# Designing a minibinder for an HNH endonuclease motif protein

A tryptophan on a loop, offering both a broad aromatic face and a hydrogen bond donor, is the landmark of this site. It belongs to the target, an HNH endonuclease signature motif containing protein from Rhodobacterales.

Target sequence: MASVHETTEWRKLRPVILQRDLWTCQMCGALLRPGRRHKAAAVIDHKRPYDLRPDLVYDPANLWAICRDCHDRECRRIEDKARGMRQWTFRGADWIASEKAKCRFVGLDGATVIPTA

Starting binder, 91 residues: NKKKEKRQKKRLKKRIKEQSEIIKEIIDDLEKNGDISSGEAKEFFSLVEDLEKAAKNASAADLLKILKMAVKILEILIALGPDGDDDAFDS

The predicted pose of the binder on its target:
Amino acid sequence: MASVHETTEWRKLRPVILQRDLWTCQMCGALLRPGRRHKAAAVIDHKRPYDLRPDLVYDPANLWAICRDCHDRECRRIEDKARGMRQWTFRGADWIASEKAKCRFVGLDGATVIPTA
Amino acid sequence: NKKKEKRQKKRLKKRIKEQSEIIKEIIDDLEKNGDISSGEAKEFFSLVEDLEKAAKNASAADLLKILKMAVKILEILIALGPDGDDDAFDS
Repeated sequence: MASVHETTEWRKLRPVILQRDLWTCQMCGALLRPGRRHKAAAVIDHKRPYDLRPDLVYDPANLWAICRDCHDRECRRIEDKARGMRQWTFRGADWIASEKAKCRFVGLDGATVIPTA
Repeated sequence: NKKKEKRQKKRLKKRIKEQSEIIKEIIDDLEKNGDISSGEAKEFFSLVEDLEKAAKNASAADLLKILKMAVKILEILIALGPDGDDDAFDS
């Protein structure tokens, strides 16, 4: 079976999230680009990781568009911290999402509906 | 509250300008690769420049509409390229 990100369901959902987030990194505000080779390449991130909350894999409230740079640095840092604090659990997923929300870009007030938690 | 709206307008205008620059880069890439003709490229450029002109004196609400239109143009252009966004890396 294909991974979550290689399914037809995911391919339909990805443009919906990017359009909702106006192709703007929800952490740093960078303008997102298609593909994967650019540091600002769009990544659709699970606020609550799939391993901990597979029931939220397609929930738009659990998804946001971020750039590759923020994903590789900030998301990695937060999730590694969760593992060190023994928060890599079903209940700890809420803590992870809360920590990601603290990194949220503040720059399009009133122009973009930026999802919370 | 006039100060808050002025800051919002400034941010939206900057975002529209930056988005327009990315769109123009993609138009050039599509033309270079033969995905669109030179005539088509000129039409897309004109559309983006019209959005930039509309943004000069727009209200904050109209600026948001203009940004959403720019994002729609971006999505059209991505669909005209090689297999859209199939090469994406998601997490």

All structures and binding outcomes here are computed predictions, not measurements.

The binder meets the target with helix 1, helix 3 and an acidic tail. Each design mutates the reference, meaning the best design so far.

## The two helices and the tail

Problem 1. Is K72I+G84L a predicted gain, loss or wash?

Solution. A gain, and this design becomes the reference. In the tail, Gly84 has no steady partner, whereas Leu84 forms a backbone-to-backbone hydrogen bond with target Gly35. Leucine may help by restricting a flexible backbone. On helix 3, position 72 only grazes target Gln19 as either residue. Elsewhere, binder Ile26 gains contact with target Pro34, and binder Arg15 moves its backbone hydrogen bonding from target Leu22 and Trp23 to Gly29. Neither mutation can be credited alone.

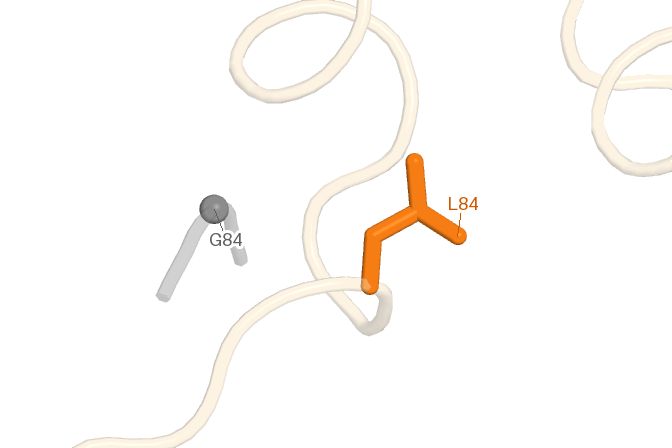
G84L is overlaid on the new pose, old side chain gray and new orange, with no target residue (blue in other close-ups) near enough to draw. The close-ups each come from a single predicted structure, whose polar contacts are dashed; some don't hold up in repeat predictions, and the text doesn't count them.

Problem 2. Is predicted binding diminished in Q8M+R15E+E75S?

Solution. Yes, greatly, and the reference stays. The binder cannot be placed reliably, so only the old contacts offer clues. On helix 1, Gln8 brushes target Asp109 and Gly110, while Arg15 hydrogen-bonds to target Thr24 and the Gly29 backbone. On helix 3, Glu75 bonds to target Trp23 and the Gln19 backbone. Glutamate cannot replace arginine as a donor, and serine has little reach, but the effects are inseparable.

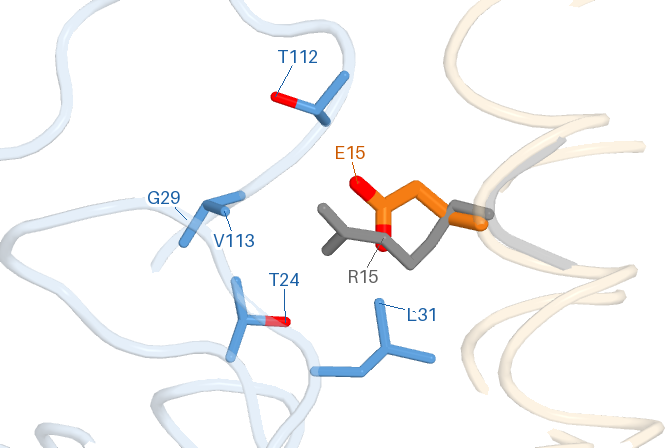
R15E is overlaid on the earlier pose near target Thr24, Gly29 and Leu31.

Problem 3. Rate R15G+Q19V for its expected effect on binding.

Solution. Very harmful, most likely, so it is dropped. No dependable complex emerges. In the reference, both helix 1 residues rest against target Leu31. Glycine removes the side chain of binder Arg15, and both replacements suit a helix less well, so lost bonds and a looser helix are both plausible causes.

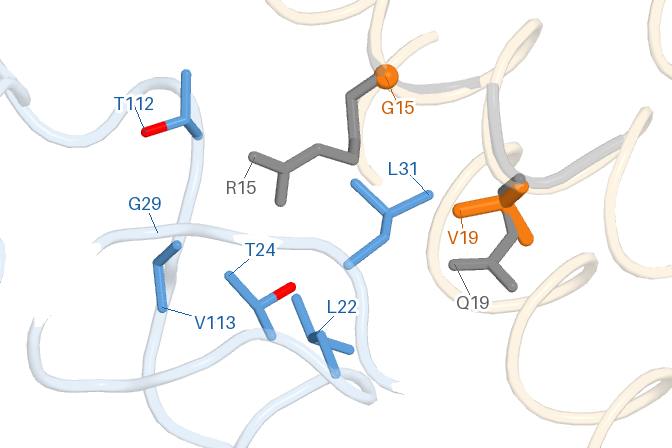
R15G+Q19V is overlaid on the earlier pose near target Thr24, Gly29 and Leu31.

Problem 4. A quick check on R11K+D85A+D86N: gain, loss or wash?

Solution. A predicted wash, leaving the reference unchanged. Binder Ala85 gives up aspartate's salt bridge to target Arg14 and its contacts with Pro34 and Gly35. Binder Asn86 loses the bridge to target Arg36 and bonds to target Arg11 instead. On helix 1, Lys11 just reaches target Leu108. Binder Asp87 takes over the Arg36 bridge, suggesting that the tail compensates by rearranging.

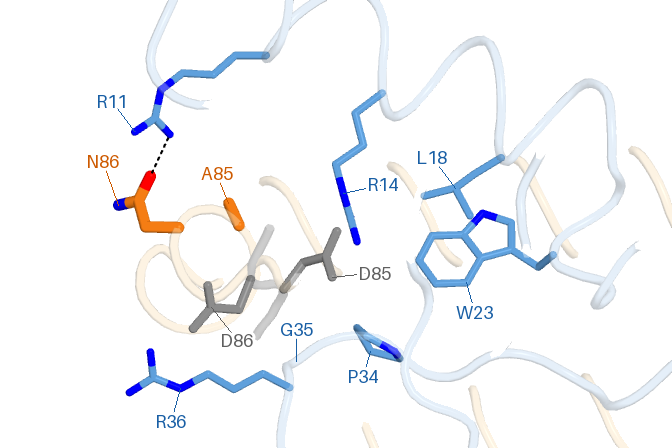
D85A+D86N appears with target Arg11, Arg14, Pro34, Gly35 and Arg36.

Problem 5. Does L12T+R15F+E18W diminish modelled binding?

Solution. Yes, severely, and it is set aside with its placement uncertain. In the reference, binder Leu12 has no steady contact and Glu18 only skims target Leu31. Binder Arg15 is more engaged, and phenylalanine cannot reproduce its hydrogen bonds, though the other helix 1 mutations may also contribute.

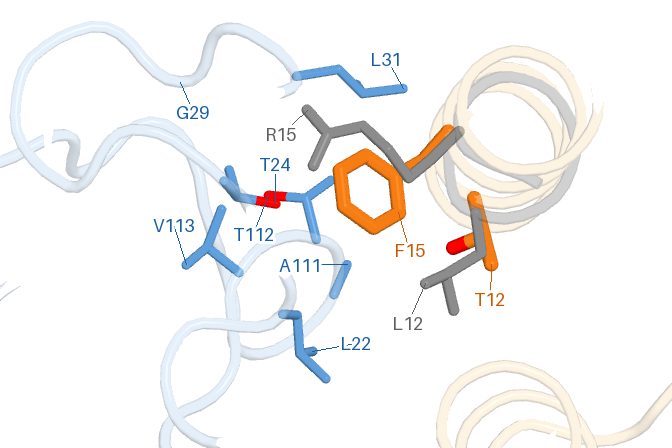
L12T+R15F is overlaid on the earlier pose near target Thr24, Gly29 and Leu31.

## Helix 3 and its surroundings

Problem 6. How does L64M rate as a change to predicted binding?

Solution. Beneficial, most likely, and it becomes the reference. On helix 3, Leu64 makes only glancing contact with target Leu22, while Met64 settles against target Leu108 and Asp109. Its longer, flexible side chain probably reaches a surface that branched leucine cannot.

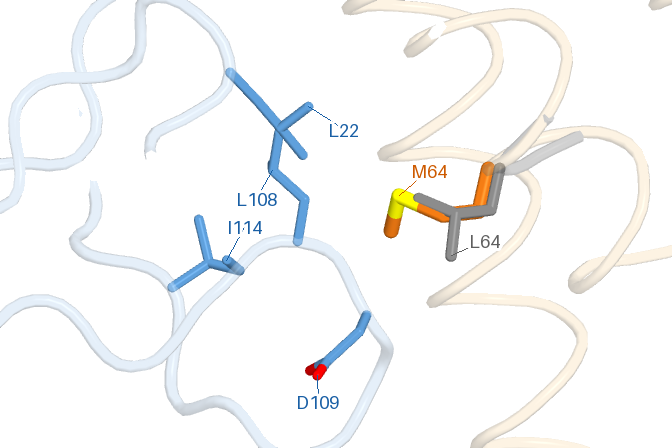
L64M appears with target Leu22, Leu108 and Asp109.

Problem 7. Is E75M+F89A a gain, loss or wash?

Solution. A computed wash, and it is not kept. Binder Met75 loses glutamate's hydrogen bonds but still lies against target Pro15, Gln19 and Trp23, suggesting that packing can suffice here. In the tail, position 89 trades faint contacts with target Val43 and His71 for equally faint ones with Arg14 and Ile44.

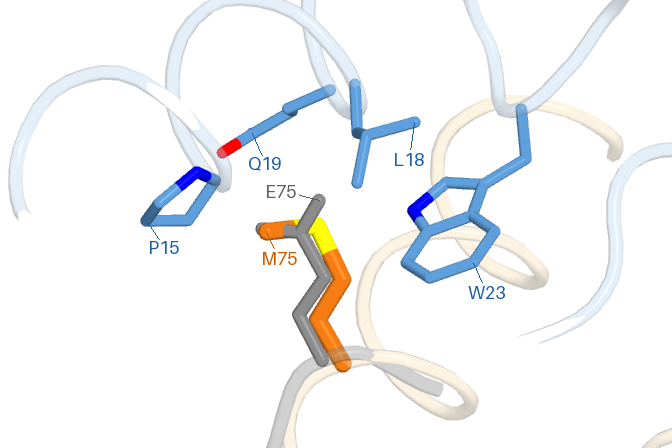
E75M appears with target Pro15, Gln19 and Trp23.

Problem 8. Is expected binding diminished in Q8M+E18I+I72L?

Solution. Yes, and the reference holds. Binder Met8 loses glutamine's hydrogen bond to the target Asp109 backbone. Binder Ile18 sits more firmly on target Leu31, and position 72 still only brushes target Gln19. The lost bond may matter, but contacts also change along helix 3 and the tail, leaving the cause open.

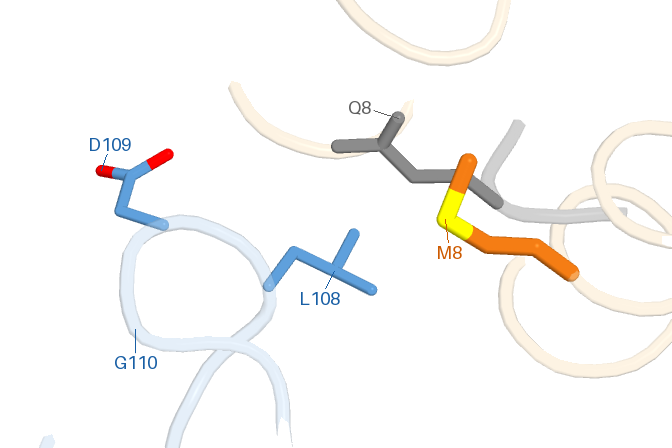
Q8M appears with target Leu108, Asp109 and Gly110.

Problem 9. Rate R15E+I22F+E75R for modelled binding.

Solution. Very harmful, most likely, and it is discarded. The prediction settles on no reliable arrangement. Charge reverses at binder Arg15, which bonds to target Thr24, and at binder Glu75, which bonds to target Trp23. Phenylalanine adds bulk where binder Ile22 meets target Leu31 and Arg33. Any of these could disrupt the fit.

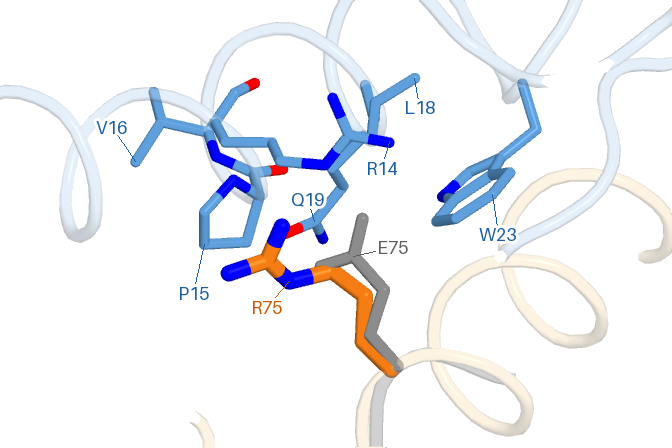
E75R is overlaid on the earlier pose near target Pro15, Gln19 and Trp23.

## The tail's tip and helix 1

Problem 10. A quick check on A88G+D90N: gain, loss or wash?

Solution. A predicted wash, so the reference stays. Binder Ala88 grazes target Arg36, whereas Gly88 bonds through its backbone to target Trp10. Binder position 90 moves from target His5 to Val43, and binder Asp86 loses its backbone bond to target Arg14. These exchanges appear to balance.

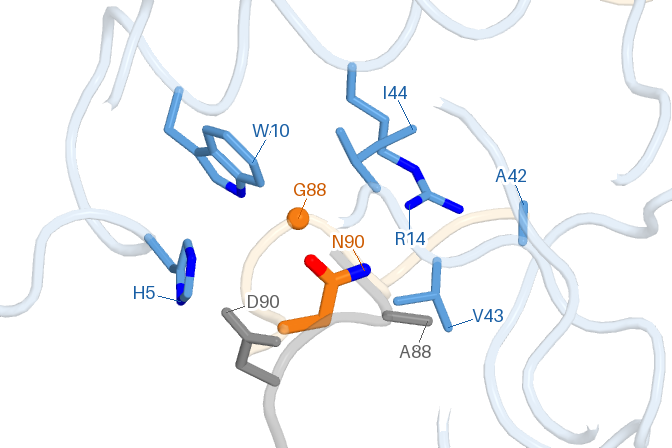
A88G+D90N is overlaid on the new pose near target His5, Trp10 and Val43.

Problem 11. Does R15I diminish predicted binding?

Solution. Yes, and arginine is retained. Binder Ile15 cannot hydrogen-bond to target Thr24 or Gly29 through its side chain, and it hardly reaches Leu31 and Leu108. Binder Glu75 also loses packing against target Pro15 and Trp23. This lone mutation suggests that arginine's length and polar tip both count.

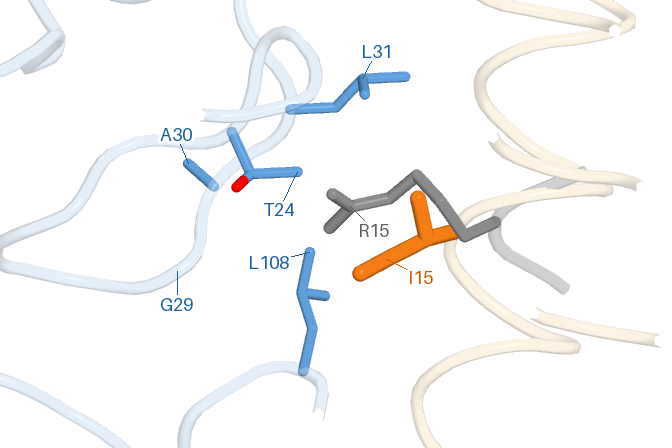
R15I appears with target Thr24, Gly29, Leu31 and Leu108.

Problem 12. Rate E18V for its expected effect on binding.

Solution. Very harmful, most likely, so glutamate stays. Binder Glu18 only skims target Leu31 and Val18 has no steady partner, so local contacts do not explain the large loss. The whole binder shifts, and helix 3 loses packing against target Pro15, Gln19 and Trp23. Valine's poor fit to helices is one possible cause.

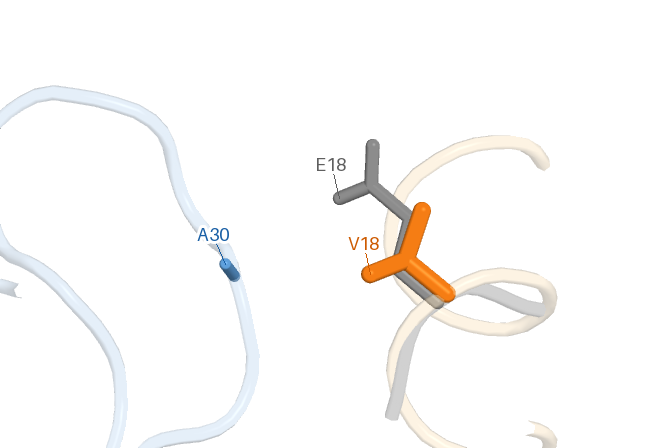
E18V is overlaid on the new pose near target Ala30.

## Around the target's arginine-bearing loop

Problem 13. Is I22L+D86N+F89Y a gain, loss or wash?

Solution. A predicted gain, and all three mutations enter the reference. On helix 1, binder Leu22 keeps isoleucine's contacts with target Leu31 and Arg33. In the tail, Asn86 lets go of target Arg14 and Arg36, while Tyr89 lies against Arg36 in place of phenylalanine's faint contacts with target Val43 and His71. Aromatic rings pair well with arginine, but the contacts do not single out a cause.

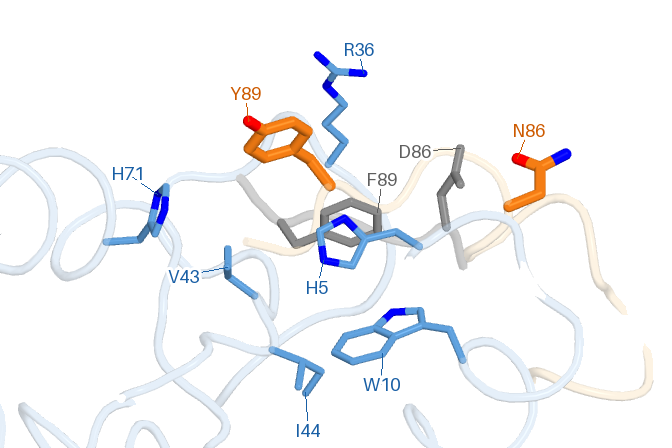
D86N+F89Y appears with target Arg36, Val43 and His71.

Problem 14. Is modelled binding diminished by the reversion Y89F?

Solution. No, it is about the same, and the reference keeps tyrosine. Binder Phe89 leaves target Arg36 for His5, Trp10 and Ile44. The hydroxyl therefore seems dispensable, and the preceding gain more probably involves I22L, D86N or both.

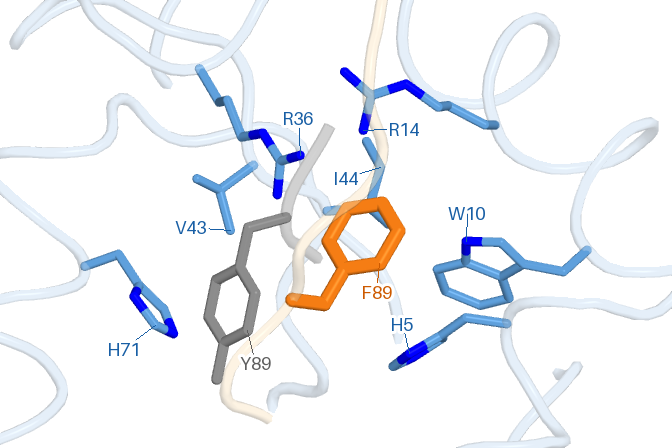
Y89F appears with target His5, Trp10, Arg36 and Ile44.

Problem 15. How does R15Y rate for predicted binding?

Solution. Very harmful, most likely, and it is not adopted. Binder Tyr15 keeps a hydrogen bond to the target Gly29 backbone and contact with Leu108. However, it leans on target Thr24 without bonding and leaves Leu31. A rigid ring apparently cannot match arginine's flexible stem and branched donor group.

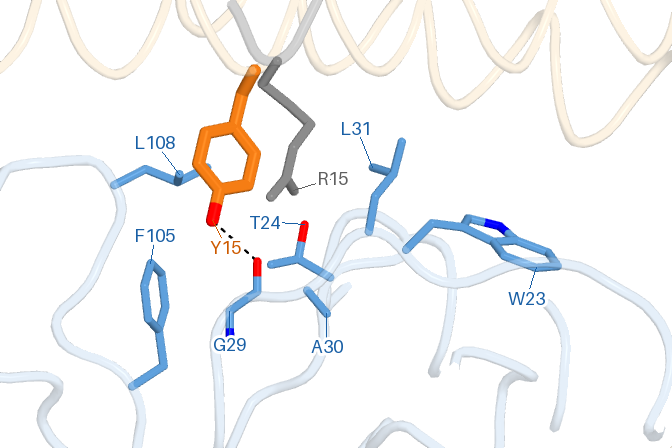
R15Y appears with target Thr24, Gly29, Leu31 and Leu108.

Problem 16. A quick check on R11K+L74R+D85A: gain, loss or wash?

Solution. A large predicted loss, and the reference stands. Binder Lys11 loses arginine's contacts with target Val106 and Gly110, and binder Ala85 releases target Arg14, Pro34 and Gly35. On helix 3, Arg74 still meets target Trp23 and adds a bond to the Leu32 backbone, but binder Ile26 and Val71 lose target Pro34 and Trp23, respectively. Since R11K and D85A are tolerated in Problem 4, suspicion falls on the charge that L74R brings to a hydrophobic patch, although the backgrounds differ.

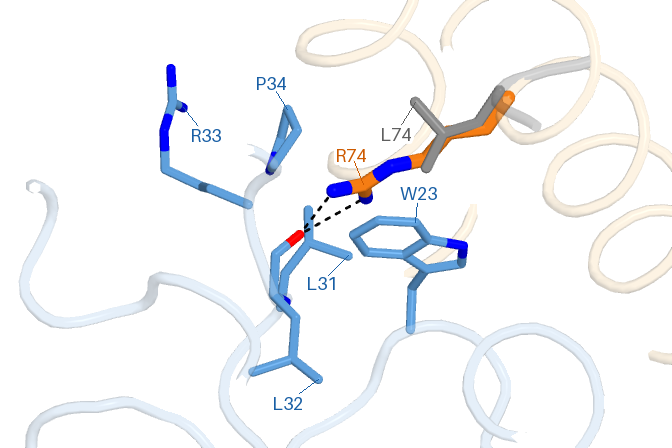
L74R appears with target Trp23, Leu32 and Pro34.

## The whole interface

The best design comes from Problem 13. It carries I22L+L64M+K72I+G84L+D86N+F89Y and is predicted to be a far better binder than the start.

Final sequence: NKKKEKRQKKRLKKRIKEQSELIKEIIDDLEKNGDISSGEAKEFFSLVEDLEKAAKNASAADLMKILKMAVIILEILIALGPDLDNDAYDS

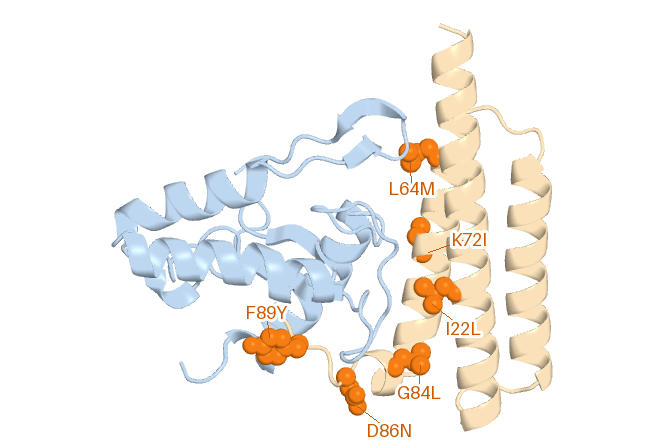
The final complex shows the target in pale blue, the binder in pale orange and side chains changed from the start as orange spheres.

On helix 1, the predictions favor arginine at position 15, bonding to target Thr24 and Gly29 while lying against Leu31 and Leu108. They also favor keeping binder Glu18, despite its slight contact, and an aliphatic residue at 22 against target Leu31 and Arg33.

On helix 3, they favor methionine at 64. Hydrophobic residues at 71, 74 and 78 surround target Trp23, though none is tested alone, and position 75 accepts the long side chain of either glutamate or methionine.

The tail is more forgiving. Leu84 accompanies a predicted gain, position 89 takes either tyrosine or phenylalanine, and individual salt bridges appear replaceable.

The predictions argue against replacing binder Arg15, placing valine at 18 and, less certainly, putting a positive charge at 74 beside target Trp23.